Substitutions in a minibinder against Leptospira YeaZ

The target was YeaZ, a putative tRNA threonylcarbamoyl adenosine modification protein from Leptospira.

Target sequence: MKKILFFDATNQWILVESFCLNPDKELETIASYSGIHPRESSKLLIQELKSVLQKSNWKTPDLIISALGPGSFTGLRIAVATARNLSQLWKIPAIGFDSLNVYTSFYYQEVGDPVIVGIEAKQKKIYFGMEDNRGFFGSIDVRPEDIINKIPEDRLQTFLTSQKYSDHTDFFLEILY

Starting binder sequence: MKITKKSYKETIRKVIKESIKKYDDDGSYVDDFDSKFKGVDDDSLIFAIPLPIDKKTGKIKQPEKITSRHNDLID

Structure prediction before any mutation:
């Protein structure tokens, strides 16, 4: 059974959770905190991390997982530094995942068709990712007009065989941060 | 269709399982968190669209509509 400490400070929510990964690959939540993410969140992250560890009756986890963005720079700076520092202190691995994968997985499941997810970046660019039956691709920073050019040809084929069409109303799918 | 805190948390569990499996399969860390994280402004907009396909050509529709909508969302 593997003890996992997870935290995510990339968007409007701050999450700190402890999981056990059972031998049968089931992920069991042990303790959980979730709340509204304030802009100056370093104290909250540290406080709730300590609380989750205490509630789990753990001295140390076996693995740290942190979201790597794209997402809130101020939240990510603290979360990433915390993951690195605790990995070094406890001599355990830390791994990350691309935050757009959460959105692409959600929308692929909800829409039932391949999706593109983007998040605003600097200089009129976006980070974009996509999901189809092969899983997640991305994230990549691009100019919006170049998105098509950055999709691998084999991924384009899964879009072309999609059973659904999008029309003009597809551009109303907006998520505010 | 707007993602909620509840659905975000539920979806993260799937992504976490995938990340653990990848780590177990190849044994790699994310070995440089400081250079790998992707920060954006705290008030950045996020959007999701299904893939628009041009029925005539069978190809993804012109990206100009994506560009126009993205620019309209940026203040």
């Amino acid at each position: 059974m593997k003890k996992i400490l997870f935290f995510d400070a990339t968007n409007q929510w701050i999450l700190v959770e402890s999981f056990c990964l059972n031998p049968d690959k089931e992920l069991e939540t042990i303790a959980s905190y979730s709340g509204i993410h304030p802009r100056e969140s370093s104290k909250l992250l540290i406080q709730e991390l300590k609380s989750v560890l205490q509630k789990s009756n753990w001295k140390t986890p076996d693995l740290i997982i942190s979201a790597l963005g794209p997402g809130s720079f101020t939240g990510l700076r603290i979360a990433v530094a915390t993951a690195r520092n605790l990995s070094q202190l406890w001599k355990i691995p830390a791994i990350g995942f691309d935050s757009l994968n959460v959105y692409t997985s959600f929308y692929y499941q909800e829409v039932g068709d391949p999706v593109i997810v983007g998040i605003e970046a600097k200089q009129k660019k976006i980070y974009f990712g996509m999901e189809d039956n092969r899983g997640f691709f991305g994230s990549i920073d691009v100019r919006p007009e170049d998105i098509i050019n950055k999709i691998p040809e084999d991924r384009l084929q899964t879009f072309l065989t999609s059973q659904k069409y999008s029309d003009h109303t597809d551009f109303f799918l907006e998520i505010l941060y | 269709m707007k993602i909620t805190k509840k659905s975000y948390k539920e979806t993260i569990r799937k992504v976490i399982k995938e990340s653990i499996k990848k780590y177990d399969d190849d044994g790699s860390y994310v070995d440089d968190f400081d250079s790998k994280f992707k920060g954006v402004d705290d008030d950045s907009l996020i959007f999701a669209i299904p893939l628009p396909i041009d029925k005539k050509t069978g190809k993804i529709k012109q990206p100009e509509k994506i560009t126009s909508r993205h620019n309209d969302l940026i203040d």

All structures and outcomes here were predicted by computation, and none was checked by experiment.

The first variant carried R13H, in the binder's helix, where the arginine had formed a hydrogen bond to target T29. The substitution was predicted to leave the stability of the complex about unchanged. Histidine kept that bond and lay against target F19 and L27, so it probably served as an adequate stand-in. The starting design remained the running best.

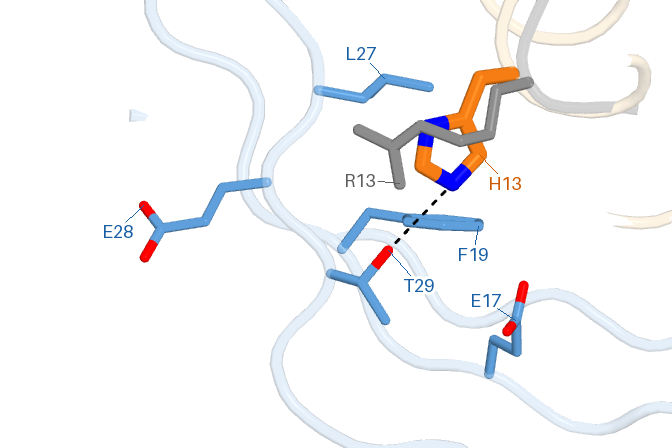
R13H, with the old side chain in gray, the new one in orange, and target residues including F19, L27 and T29 in blue. Throughout, dashed lines are the polar contacts of just the one model drawn; some don't hold up in repeat predictions, and the text doesn't count them.

K5R changed a helix lysine that rested against target W13. Against the running best, predicted binding was equivalent. Arginine touched W13 and also reached target I36. Both side chains are long and positively charged, which may explain why the exchange mattered little. It was not kept.

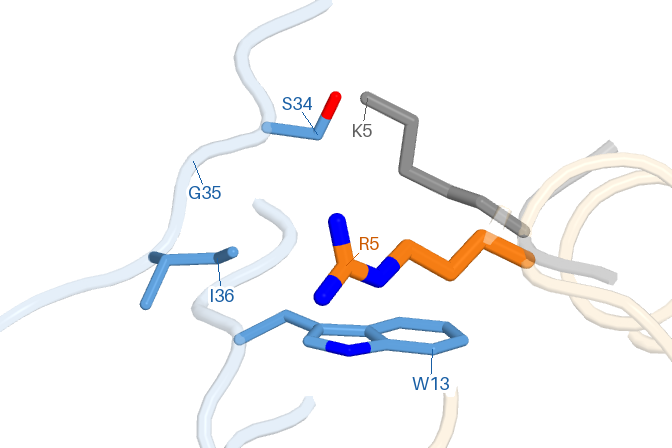
K5R beside target W13, S34, G35 and I36.

D31L replaced a loop aspartate that had no lasting contact with the target. This variant showed a gain in predicted affinity and became the running best. Leucine settled against target A94 and I95, and its backbone formed a hydrogen bond with that of A94. A nonpolar side chain plausibly suited this patch better than a carboxylate, which is costly to remove from water. However, the binder also shifted, gaining a salt bridge from its R13 to target E17 and losing one from its D34 to target R84, so the benefit may not have been purely local.

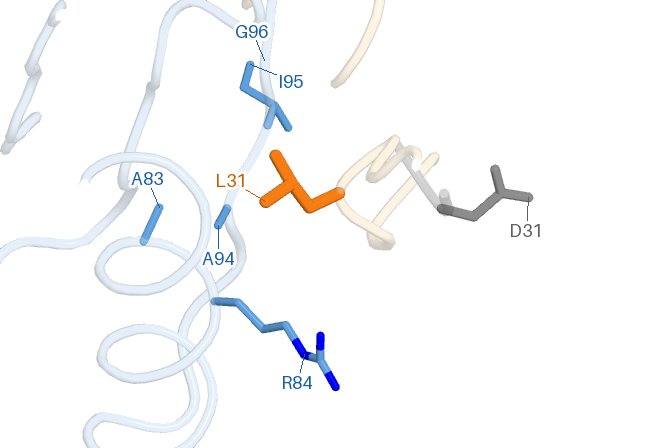
D31L near target A94 and I95, with the old binder laid onto the new pose.

I16F enlarged a helix residue that sat against target F6, F19 and L27. Modelled engagement of the target was comparable to the running best. Phenylalanine retained those neighbors and extended to target I65 and F97. This hydrophobic patch apparently had room for a ring but was already well served by isoleucine, which stayed.

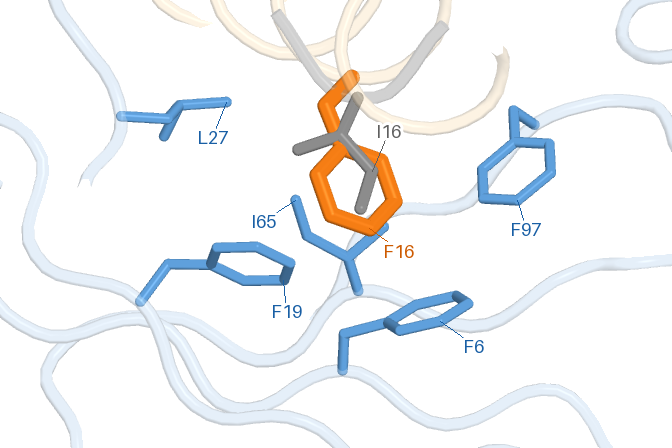
I16F among target F6, F19, L27, I65 and F97.

L45Y altered the binder's first strand, where the leucine had hydrogen bonded to target E120 through its backbone. Binding was predicted to be essentially unchanged, and leucine was retained. Tyrosine preserved the bonding and also leaned against E120. Because the main chain made the hydrogen bonds, the identity of the side chain probably counted for little.

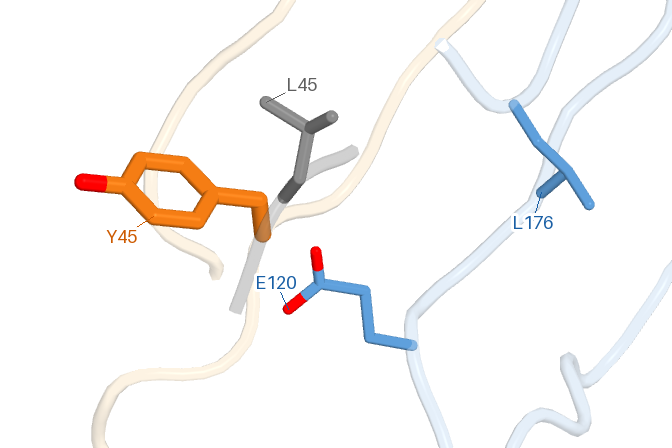
L45Y with target E120 and L176.

K38Y replaced a loop lysine that formed a salt bridge with target D98, hydrogen bonded to target S139, touched target P70 and Y127, and paired its backbone with target G71. The substitution was expected to lower affinity and was set aside. Tyrosine kept the contacts with P70, Y127 and G71, but merely rested against S139, and the binder shifted. The likely cost was the loss of the salt bridge and the hydrogen bonds to S139, for which a neutral ring was poor compensation.

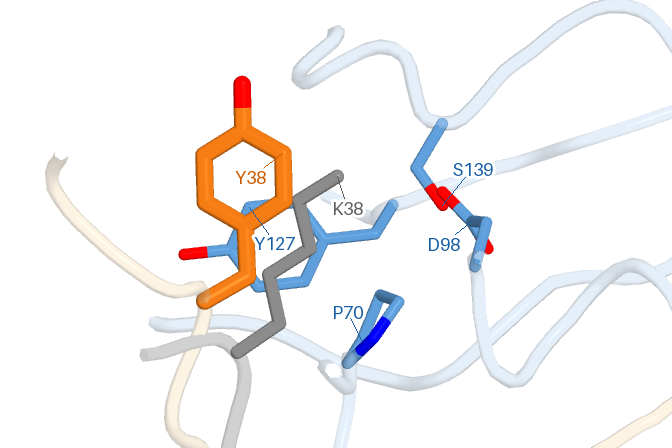
K38Y with target P70, D98, Y127 and S139.

V40Q changed a valine in the same loop that nestled against target G71, I119 and Y127 and shared a backbone hydrogen bond with G71. It was predicted to destabilize the complex, so valine stayed. Position 40 now hydrogen bonded to the backbones of target G71, F73 and E120, but its nonpolar packing was gone. The binder moved, and its L45 lost its bonds to E120. New hydrogen bonds apparently could not repay the loss of a compact hydrophobic fit and the disturbance to the adjoining strand.

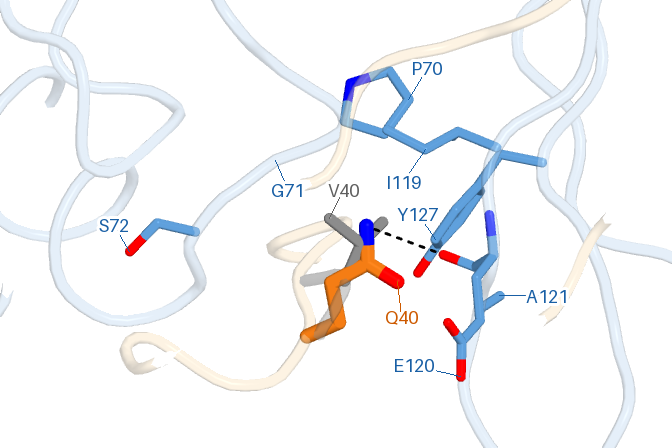
V40Q near target G71, I119, E120 and Y127.

The next variant combined P52G and I66Y. The proline, in a loop, had only grazed target D113, while the isoleucine, in the second strand, lay against target Y107. Predicted binding was stronger than for the running best, and both substitutions were carried forward alongside D31L. Glycine still only brushed D113, and tyrosine still met Y107. Elsewhere, binder M1 gained contact with target Y107 and E110, and binder K17 formed a salt bridge with target E26. Glycine may have relaxed the loop, or tyrosine may have offered Y107 a better, aromatic partner, but neither was tested alone, so the credit belonged to the pair.

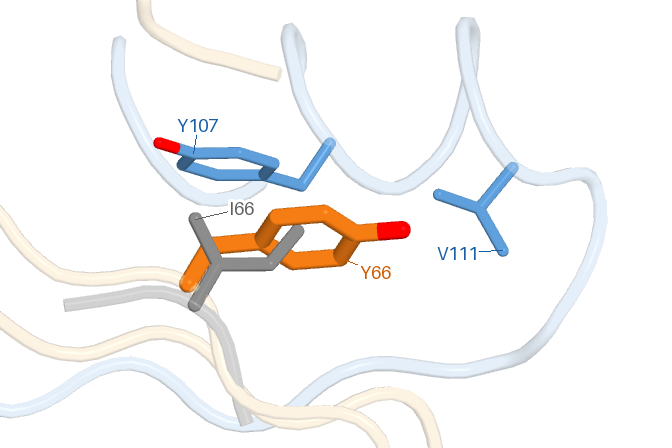
I66Y beside target Y107 and V111.

F37A removed a ring in a binder loop that contacted target F73, L76, R77 and V80. In predicted affinity, the variant was on a par with the running best, and it was not adopted. Alanine reached only F73 and L76, while binder F33 picked up target A83. The ring seemed to contribute less than its broad contact suggested, or nearby adjustments made up for it.

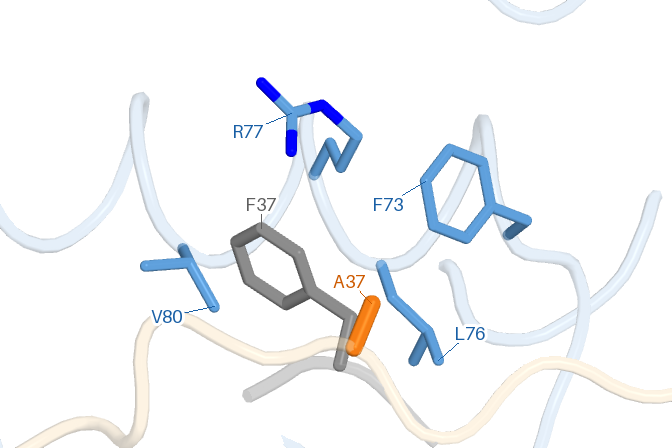
F37A with target F73, L76, R77 and V80.

T67K placed a positive charge in the second strand, at a threonine with no persistent target contact. Computed engagement of the target was reduced, and threonine was kept. Lysine found no steady partner either, but the binder shifted, and contacts such as binder M1 with target Y107 and binder I16 with target I65 disappeared. Local contacts did not explain the result, though an effect on the binder's own fold was possible.

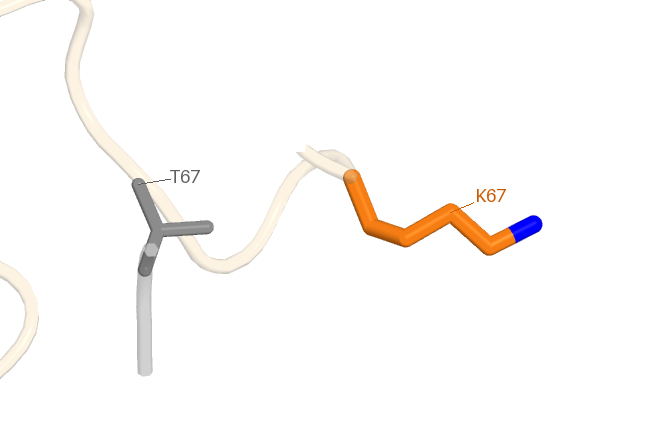
T67K, with the old binder laid onto the new pose and no target residue close enough to draw.

Another variant paired the loop substitutions L31D and F37P. In the running best, the leucine touched target L68, A94 and I95, and the phenylalanine touched target F73, L76, R77 and V80. Binding was predicted to be about the same, and the pair was not taken up. The restored aspartate made no steady contact, and proline, like alanine before it, reached only F73 and L76. Binder F33 gained contact with target L68, A83 and A94, perhaps covering for the missing leucine. The earlier advantage of L31 may therefore have depended on its surroundings, although the two substitutions could not be judged separately here.

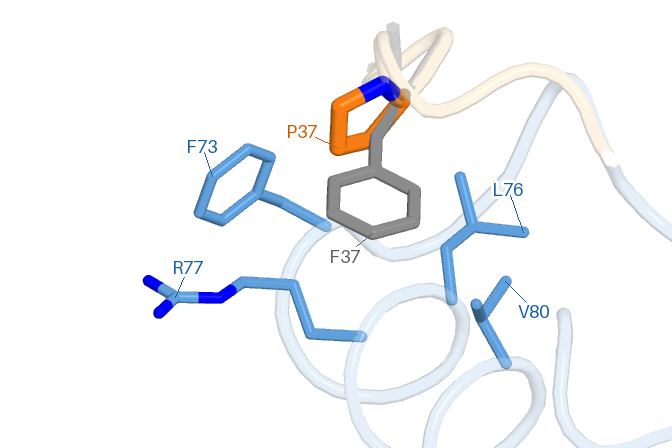
F37P with target F73, L76, R77 and V80.

K38G removed the lysine side chain that engaged target D98, S139, P70 and Y127. This was expected to lower affinity, and lysine was retained. Glycine made only a backbone hydrogen bond to target Y127. Binder F37 took over the bond to target G71 and left target F73, L76 and R77. Since both a large and a minimal neutral residue fared worse at position 38, the lysine's charge and hydrogen bonding were probably what mattered.

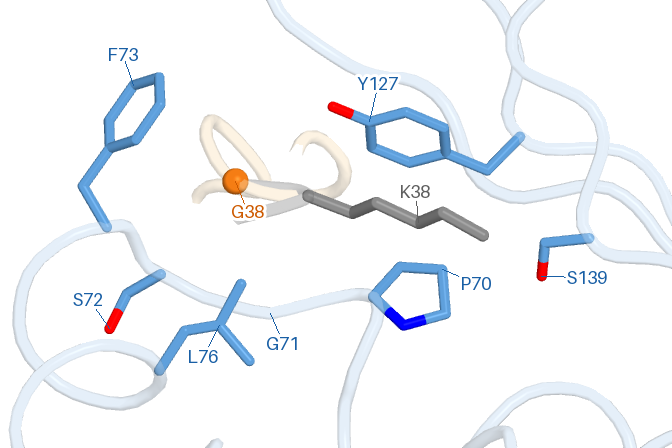
K38G near target P70, G71, Y127 and S139.

R69K exchanged one positive residue for another in the second strand, where arginine had only skimmed target E120. The complex was predicted to be less stable, so arginine stayed. Lysine had no lasting target contact, the binder shifted, and its M1 came away from target F106 and Y107. So faint an original contact hardly explained the loss. As at position 67, the residue may have helped hold the binder in shape.

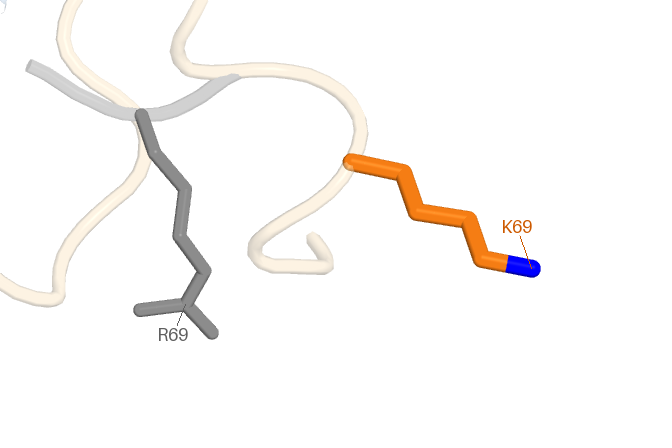
R69K, with the old binder laid onto the new pose and no target residue near enough to show.

I3L changed a loop residue near the binder's N terminus that lay against target Y103 and F106. Predicted binding was far weaker than for the running best, and the variant was dropped. Leucine touched the same residues, while farther away binder I16 lost target I65 and binder S44 lost its packing against target I119 and its hydrogen bond to the backbone of target E120. These changes did not readily account for so large an effect. Isoleucine branches closer to the backbone than leucine, and that shape may have been important here.

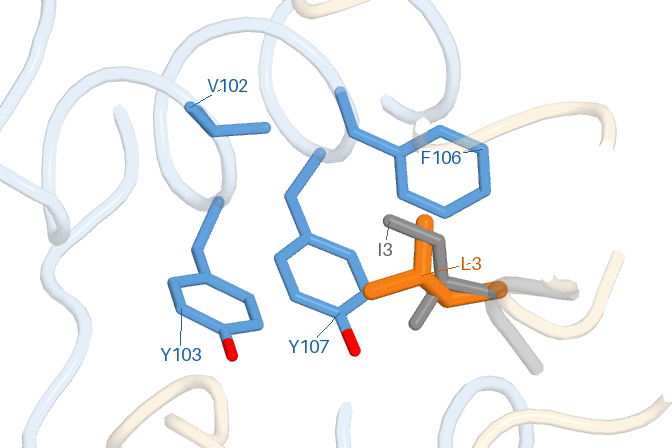
I3L beside target V102, Y103, F106 and Y107.

Y8N shortened a helix tyrosine that hydrogen bonded to target D8 and fitted against target W13, V102 and Y103. The variant showed a large loss of predicted affinity and was not kept. Asparagine gave up all those contacts and touched only target F106. The binder shifted, and its M1 left target F106, Y107 and E110. Tyrosine probably suited this site because it offered a broad ring with a polar tip, whereas asparagine lacked both the surface and the reach.

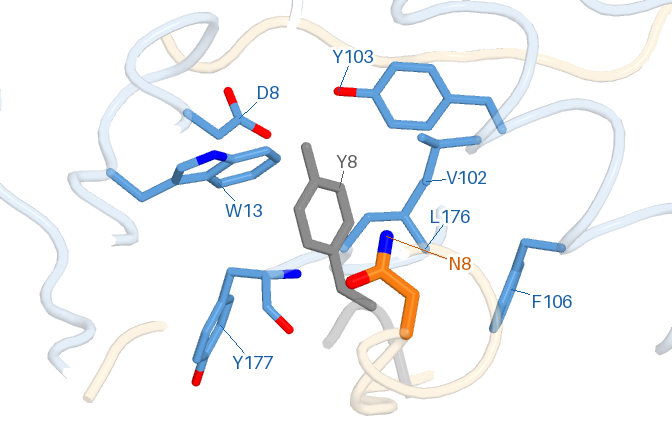
Y8N with target D8, W13, V102, Y103 and F106.

The best design overall carried D31L, P52G and I66Y. It was predicted to bind better than the starting design, and its interface was modelled with confidence.

Final binder sequence: MKITKKSYKETIRKVIKESIKKYDDDGSYVLDFDSKFKGVDDDSLIFAIPLGIDKKTGKIKQPEKYTSRHNDLID

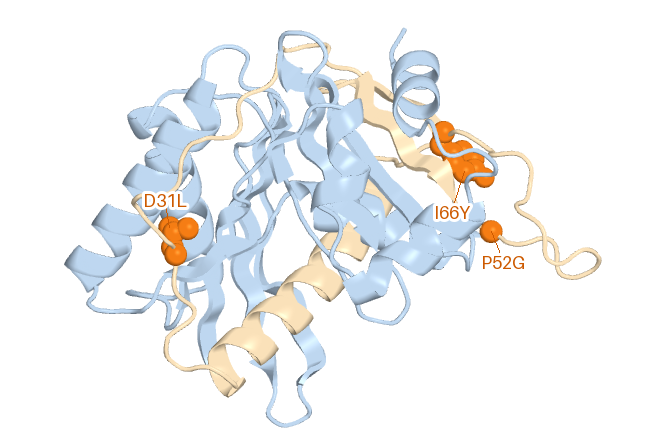
The whole final complex, with the target in pale blue, the binder in pale orange, and the side chains that differ from the start as orange spheres.

Taken together, the predictions favored a binder that covered the target's hydrophobic surfaces with a helix, paired a strand with the target's backbone, and anchored the loop between them. On the helix, this meant tyrosine at position 8 and nonpolar residues at 12, 15, 16 and 20, facing target residues such as F6, I65, F97 and V102. Of those nonpolar positions only 16 was varied, and it accepted isoleucine or phenylalanine. Just before the helix, position 3 strongly preferred isoleucine to leucine. Binder L45, F47 and I49 supplied backbone bonds to target E120, G118 and I116.

In the connecting loop, the predictions favored lysine at 38 for target D98 and S139, a compact nonpolar valine at 40, and, depending on context, leucine at 31 against target A94 and I95. Farther along, glycine at 52 and tyrosine at 66 were favored as a pair. Positions 5, 13, 37 and 45 tolerated the substitutions tried without benefit, and added contacts alone did not ensure a predicted gain. The changes to avoid were removing the ring at 8, the charge at 38 or the nonpolar packing at 40, along with the seemingly mild I3L and lysine at 67 or 69.